Shaping a nanobody against a bacterial nucleotidyl transferase domain

How can one small protein suit a surface that is part acidic, part basic and part greasy? The site on this bacterial polymerase nucleotidyl transferase domain-containing protein combines a helix bearing glutamates and aliphatic side chains with a strand bearing lysines. Covering such a surface strips water from charged groups, which then need other partners.

The target sequence is: MAARAYLVVVEEYLEELERNNIPVQEAIIFGSYAKGSPKEESDIDIAIISGAFTGDRFEDRRRIVPLRRKIDSRLEPIPFRPEDFYKGGNLADEIKRTGKVIKGDLRT

The starting nanobody is: QLQLVESGGGLVQAGGSLRLSCTASGSTFAMGWFRQGPGKEREFVAYIGRSYGTTYYADSVKGRFTISRDNAKNTLYLQMNSLKSEDTAVYYCAAYLRGPGGEPVWGKGTRVTVSS

Folding the sequences together gives this model.
Amino acid sequence: MAARAYLVVVEEYLEELERNNIPVQEAIIFGSYAKGSPKEESDIDIAIISGAFTGDRFEDRRRIVPLRRKIDSRLEPIPFRPEDFYKGGNLADEIKRTGKVIKGDLRT
Amino acid sequence: QLQLVESGGGLVQAGGSLRLSCTASGSTFAMGWFRQGPGKEREFVAYIGRSYGTTYYADSVKGRFTISRDNAKNTLYLQMNSLKSEDTAVYYCAAYLRGPGGEPVWGKGTRVTVSS
Repeated sequence: MAARAYLVVVEEYLEELERNNIPVQEAIIFGSYAKGSPKEESDIDIAIISGAFTGDRFEDRRRIVPLRRKIDSRLEPIPFRPEDFYKGGNLADEIKRTGKVIKGDLRT
Repeated sequence: QLQLVESGGGLVQAGGSLRLSCTASGSTFAMGWFRQGPGKEREFVAYIGRSYGTTYYADSVKGRFTISRDNAKNTLYLQMNSLKSEDTAVYYCAAYLRGPGGEPVWGKGTRVTVSS
């Protein structure tokens, strides 16, 4: 699989988050792109772990989803506070097991 | 207009090492190495991001190859250790530009031949 446009898109998005005062502690691609089976219209699912999030999913998404507009509309960011991601749960555990780490130490 | 020039290829015995370089004529974003073996399609080898230094490797080279970059010199490197005959290929430098979906800029390639 070519390590191509979607990785570049994700890195640009993380830069945009940081420019908007959302420091990214960890970032992990999951879903079809992490599994290597994306289709042309597949969303680029990316978990964003940041202490800047409130833990209210609606409020946190309102800060980050619009920022994809300048980058790529396929981006589907899922915000997590570090403590919520660390505590686990079905989605967080799957992301840790199958995800592709872009930033952070999970891959070690 | 961006140009990429690879160097460092050559003939090496199996188990040996080589270091490839790729010098870009200007600023780049993410970069990578690809290779094309005889009669094969071009395949991904390694990727390095610009801002976070994030790297990814093809499974066939993981643990043996190391990608790195020196942004001050606009230069990308590939350290290849424990070389195998199946690593024989033309190695291409790729530079990605910002923005969705674009084709990378490719170098002309440098040949690596691994003898038994």

Nothing here has been assayed: the structures and all effects on binding are a model's predictions. Numbering is sequential along each chain and follows no antibody scheme. Every substitution is in the binder, and each variant is made from and compared with the working design, the best so far.

What does p.Arg98Phe do to a binder whose Arg98 forms a salt bridge with target Glu15? Predicted affinity is much lower, and the binder cannot be placed reliably. A neutral ring cannot replace the charge pair, which probably explains the loss.

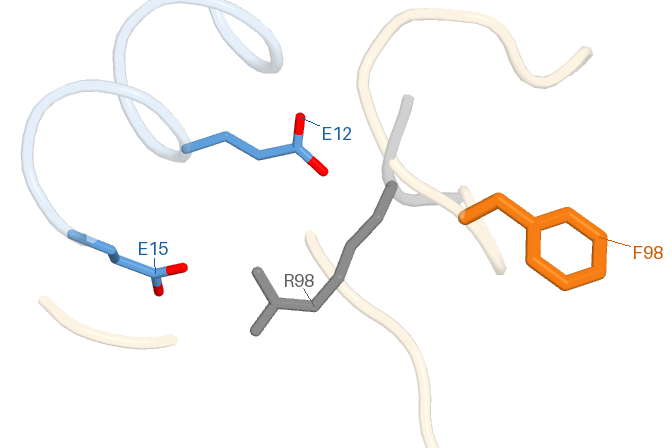
The substitution p.Arg98Phe is overlaid on the earlier pose near target Glu12 and Glu15, with the old side chain gray, the new orange and target residues blue. Dashes in these pictures mark polar contacts in a single prediction; the text follows the consensus of the predictions, so the two can differ.

How do p.Phe29Asn and p.Ser51Lys fare together? Binder Phe29 lies against target Val8, Glu11, Glu12 and Glu15, while Ser51 hydrogen-bonds to target Glu11 and Glu15. Predicted affinity drops steeply, leaving no dependable binding geometry. Either the lost ring or the longer lysine could be responsible.

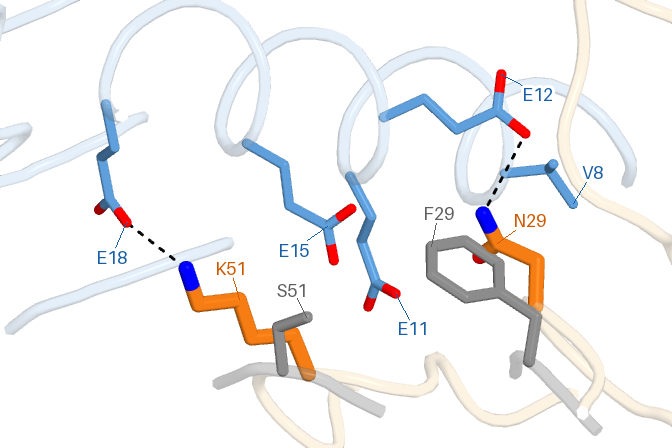
Here p.Phe29Asn and p.Ser51Lys appear with target Val8, Glu11, Glu12, Glu15 and Glu18.

What about p.Tyr56Glu, where the tyrosine touches target Leu7, Lys100 and Ile102 and hydrogen-bonds to the Val101 backbone? Predicted affinity is much higher, and this variant becomes the working design. The glutamate forms salt bridges with target Arg4 and Lys100, so complementary charge likely drives the gain. Binder Arg98 also gains a bridge to target Glu12.

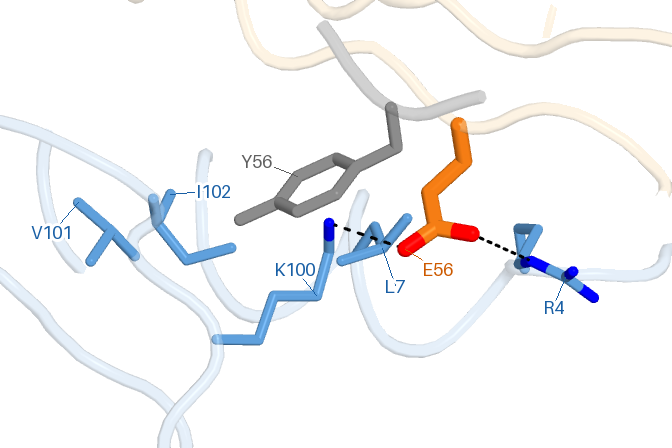
Target Arg4, Leu7, Lys100, Val101 and Ile102 surround p.Tyr56Glu.

What follows from p.Arg50Gly with p.Pro100Gly? Binder Arg50 bonds through its backbone to target Glu11, and binder Pro100 rests on target Val9 and Asp72. The pair lowers predicted affinity. Gly50 keeps the backbone bond, but Gly100 only grazes target Glu12, and binder Glu56 loses its bridge to target Arg4. This variant alone cannot divide the blame.

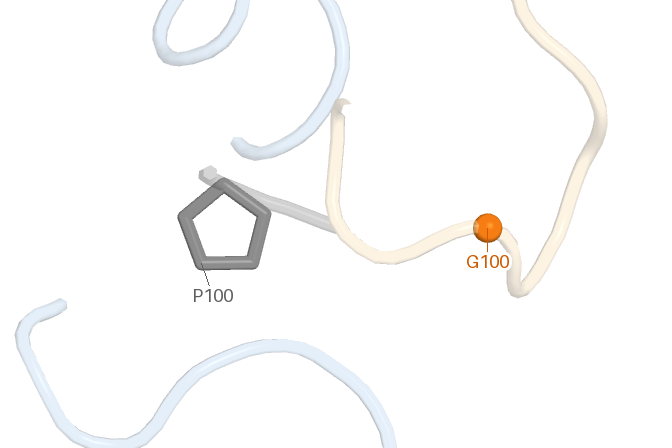
For p.Pro100Gly, the old binder is overlaid on the new pose, with no target residue near enough to draw.

And p.Arg50Gly alone, at that backbone bond to target Glu11? Predicted affinity is again lower. The bond survives, but binder Ser51 loses its side-chain bond to target Glu11, and binder Arg98 its bridge to target Glu12. Glycine may loosen the loop, and it removes a positive charge near an acidic helix.

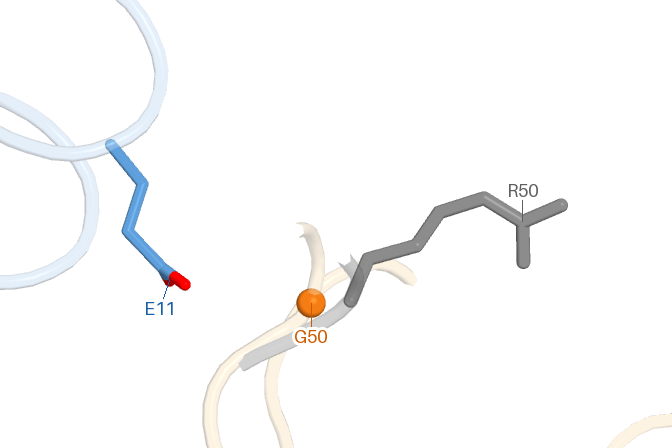
This view shows p.Arg50Gly beside target Glu11.

What if p.Phe29Tyr accompanies p.Arg50Gly, changing both the ring on the target helix and the residue bonded to target Glu11? The result is lower predicted affinity. Gly50 retains its bond, while Tyr29 lies against target Val8 and Glu12 but no longer Glu11 or Glu15. Both substitutions may contribute.

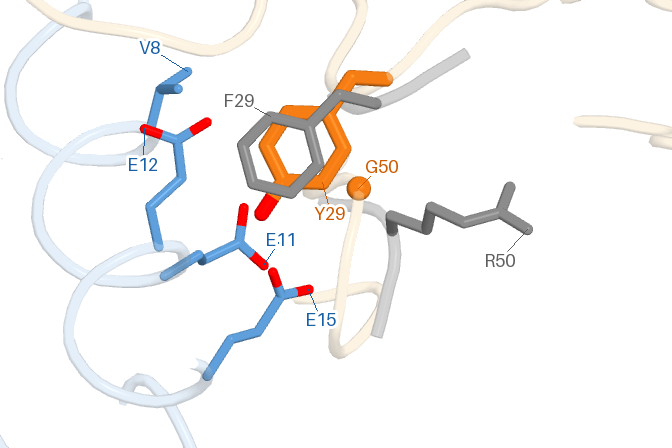
Both p.Phe29Tyr and p.Arg50Gly are drawn with target Val8, Glu11, Glu12 and Glu15.

How does p.Phe29Tyr behave by itself, given that the phenylalanine spans target Val8, Glu11, Glu12 and Glu15? Predicted affinity is far lower. The tyrosine hydrogen-bonds to target Glu15 but again covers less of the helix, suggesting that the hydroxyl unseats the ring. The contacts do not explain why the loss is milder alongside p.Arg50Gly.

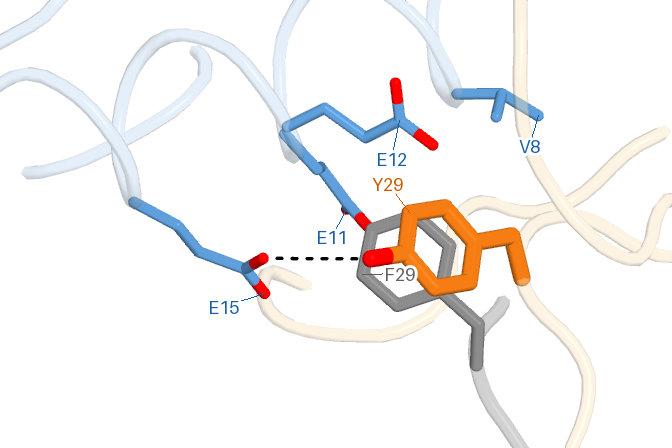
Target Val8, Glu11, Glu12 and Glu15 frame p.Phe29Tyr.

What happens with p.Tyr47Phe, where the tyrosine meets target Arg4, Leu7 and Val8? Predicted affinity falls sharply. The new ring keeps Arg4 and Leu7 but leaves Val8, and binder Glu56 loses its bridge to target Arg4. The hydroxyl has no hydrogen bond to the target in the working design, so it may help indirectly, by positioning the ring.

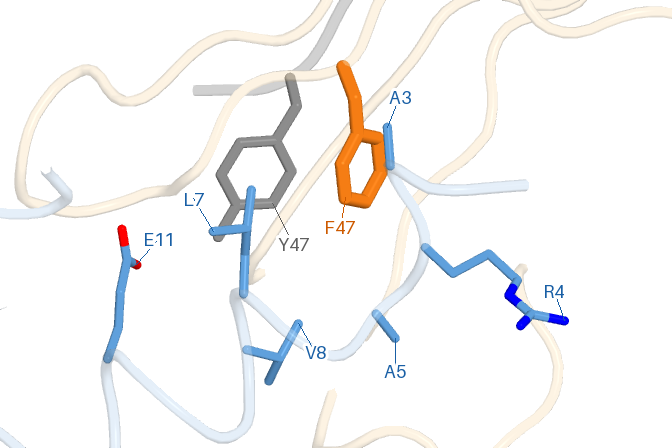
The close-up of p.Tyr47Phe includes target Arg4, Leu7, Val8 and Glu11.

Suppose p.Tyr47Phe comes with p.Ser51Gly? Besides the ring on target Arg4, Leu7 and Val8, this alters a serine bonded to target Glu11 by backbone and side chain. Predicted affinity is much lower, and no trustworthy complex emerges. Since p.Tyr47Phe is already very costly, the glycine's share is unknown.

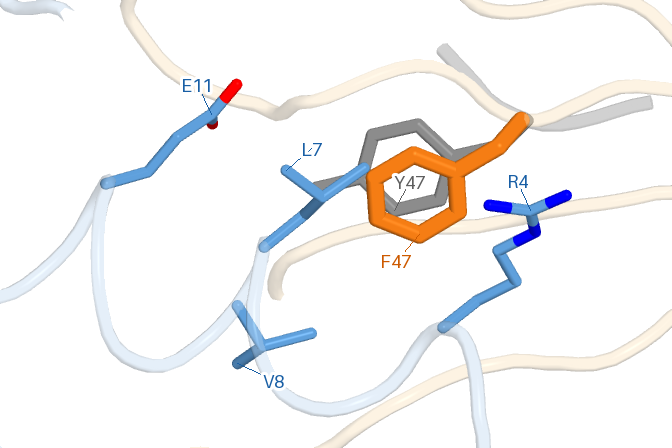
Here p.Tyr47Phe sits among target Arg4, Leu7, Val8 and Glu11.

What comes of p.Arg98Ile plus p.Gly99Met? Binder Arg98 pairs with target Glu12 and Glu15, and the Gly99 backbone bonds to target Glu12. Predicted affinity plunges, and the binder's placement becomes uncertain. Lost charge would fit the earlier p.Arg98Phe result, though methionine may also distort the loop.

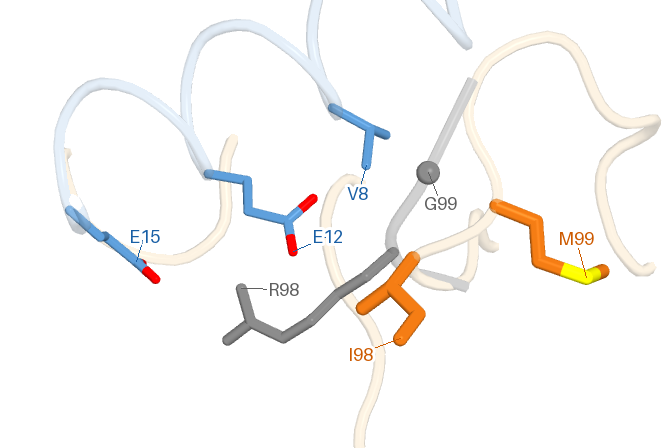
Target Val8, Glu12 and Glu15 are shown with p.Arg98Ile and p.Gly99Met.

Where do p.Pro100Gly and p.Pro104Gly lead? The first proline touches target Val9 and Asp72, the second target Ala2. Predicted affinity is higher, and both substitutions enter the working design. The glycines merely brush target Glu12 and Met1, respectively, but binder Phe34 and Ala94 now meet target Met1. A more flexible loop may let the target's N terminus settle in, although neither substitution can be credited alone.

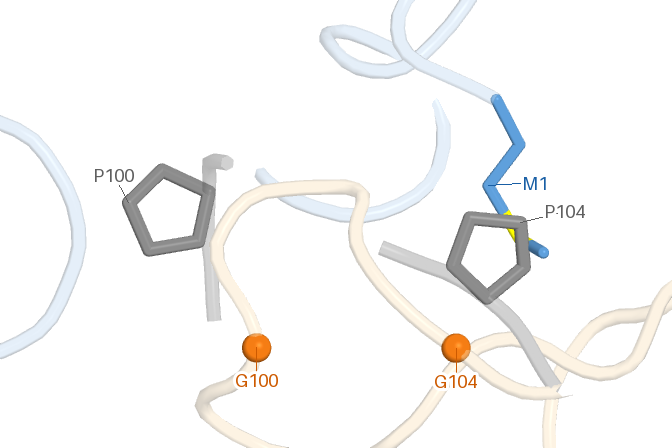
With the old binder overlaid on the new pose, p.Pro100Gly and p.Pro104Gly appear with target Met1.

How about p.Glu56Tyr with p.Gly100Lys? Binder Glu56 bridges target Arg4 and Lys100, while binder Gly100 skims target Glu12. Predicted affinity declines. The tyrosine regains its bond to the target Val101 backbone, and the new lysine finds no lasting partner. Losing the salt bridges is the likeliest cost.

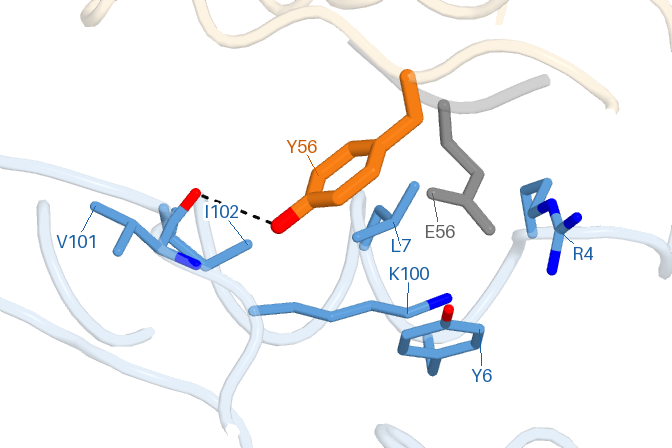
Around p.Glu56Tyr are target Arg4, Tyr6, Leu7, Lys100, Val101 and Ile102.

What is the effect of p.Tyr52Arg, replacing a ring set against target Glu11, Leu14 and Lys103? Much lower predicted affinity follows, without a reliable docking arrangement. Arginine probably fits the leucine less well than a ring does, and the target lysine may repel it.

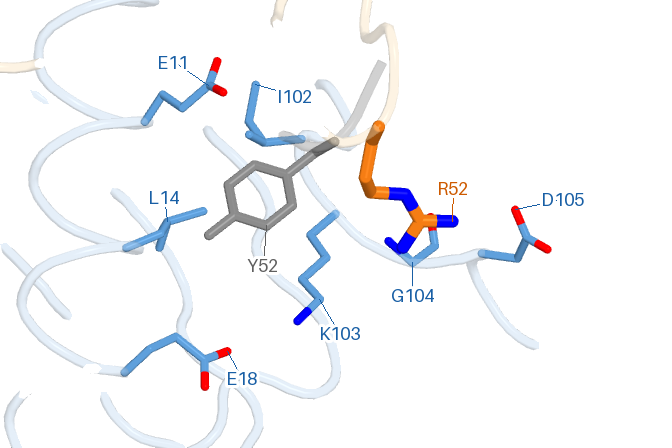
Overlaid on the earlier pose, p.Tyr52Arg is seen near target Glu11, Leu14, Glu18 and Lys103.

What does p.Ala95Leu change, when the alanine hardly reaches target Met1? Predicted affinity is lower. The leucine makes no consistent target contact, binder Ala94 leaves target Met1, and binder Phe29 covers less of the helix. The extra bulk may disturb the binder's own packing.

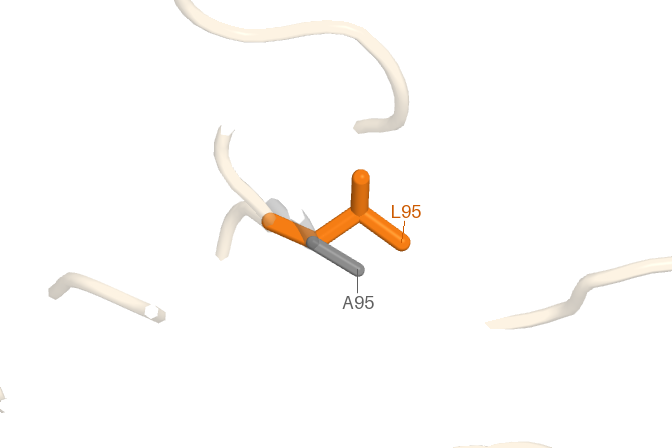
The substitution p.Ala95Leu is shown with no target residue in drawing range.

How does p.Thr54Tyr turn out, given that the threonine touches target Ile102 and hydrogen-bonds to its backbone? Predicted affinity rises, and the working design takes on the tyrosine. Its ring spreads across target Leu7, Val101 and Ile102, and this broader nonpolar contact apparently outweighs the lost bond.

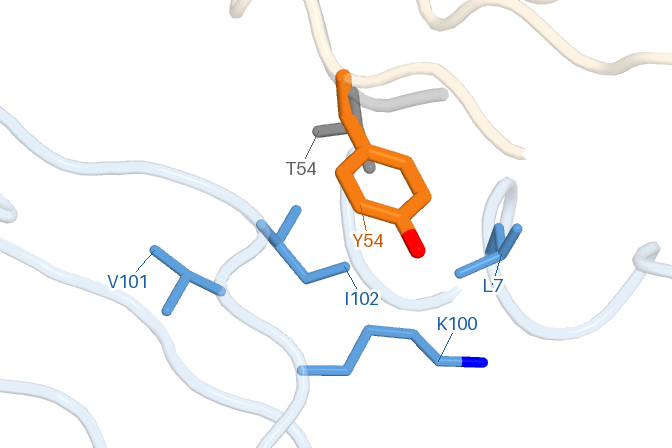
Target Leu7, Lys100, Val101 and Ile102 flank p.Thr54Tyr.

What if p.Tyr54Val then replaces that ring on target Leu7, Val101 and Ile102? Predicted affinity goes down. Valine reaches only Ile102, which suggests that a nonpolar side chain here also needs enough size to span helix and strand.

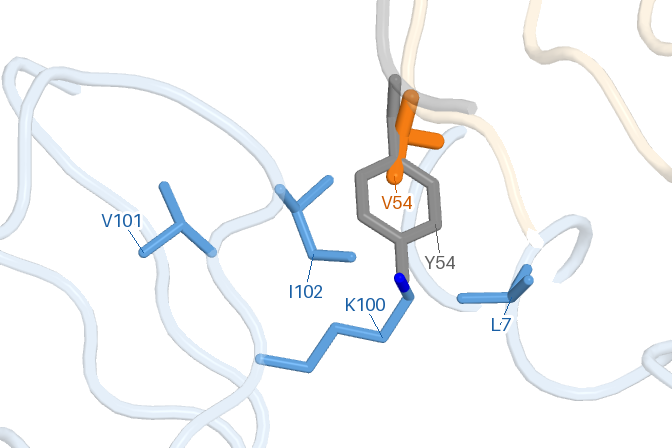
This close-up places p.Tyr54Val beside target Leu7, Lys100, Val101 and Ile102.

What do p.Phe29Asn and p.Glu56Tyr do jointly? The phenylalanine covers target Val8 and the neighboring glutamates, and binder Glu56 pairs with target Arg4 and Lys100. Predicted affinity is far lower, with no convincing fit. Giving up both packing and charge pairing is a plausible cause, but their shares are unresolved.

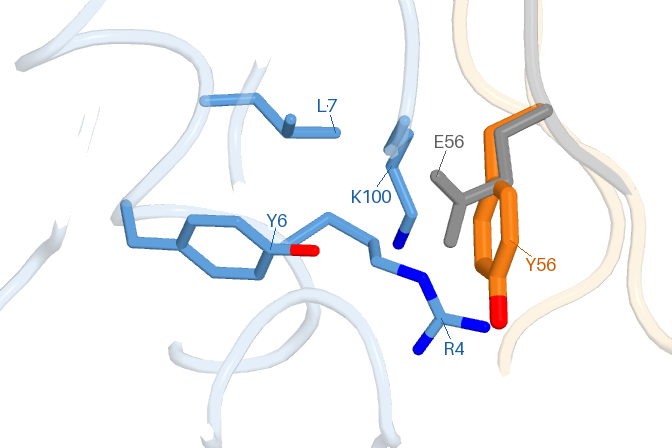
On the earlier pose, p.Glu56Tyr is overlaid near target Arg4, Tyr6, Leu7 and Lys100.

And p.Glu56Val with p.Leu97Ala? The glutamate bridges target Arg4 and Lys100, whereas the leucine only grazes target Val8. Predicted affinity is much lower, and the complex cannot be modelled with confidence. The missing charge is the stronger suspect, though binder Leu97 could support its own loop.

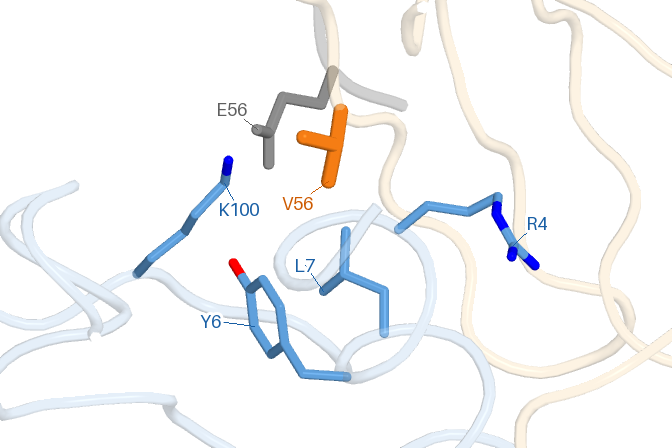
Target Arg4, Tyr6, Leu7 and Lys100 accompany p.Glu56Val.

Which design is best overall? It carries p.Thr54Tyr, p.Tyr56Glu, p.Pro100Gly and p.Pro104Gly, with a confidently modelled interface and much higher predicted affinity than the start.

Its sequence is: QLQLVESGGGLVQAGGSLRLSCTASGSTFAMGWFRQGPGKEREFVAYIGRSYGYTEYADSVKGRFTISRDNAKNTLYLQMNSLKSEDTAVYYCAAYLRGGGGEGVWGKGTRVTVSS

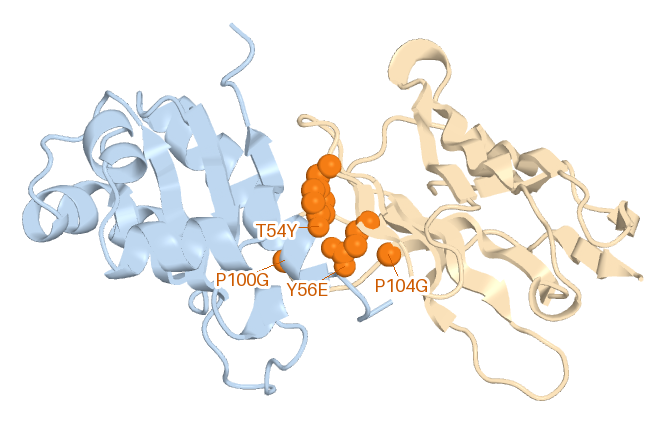
The whole final complex shows the target in pale blue, the binder in pale orange and the side chains that differ from the start as orange spheres.

What, then, does this target want from a binder? The predictions favor charges matched to each patch: an acid at binder position 56 for target Arg4 and Lys100, and an arginine at 98 for target Glu15. They also favor aromatic cover, with binder Phe29 on target Val8 and the helix glutamates, Tyr47 on target Arg4 and Leu7, Tyr52 on target Leu14 and Lys103, and Tyr54 across target Leu7, Val101 and Ile102.

Binder Arg50, Ser51 and Gly99 add backbone hydrogen bonds to target Glu11 and Glu12, while binder Phe34, Phe44, Tyr96 and Trp106, none of them varied, cradle the target's N-terminal residues. Glycines at binder positions 100 and 104 are favored as a pair.

The predictions argue against removing the paired charges, and against glycine at binder position 50, arginine at 52, a small side chain at 54 or leucine at 95. Nor are the rings interchangeable: adding a hydroxyl at 29 or removing one at 47 is enough to lower predicted affinity greatly.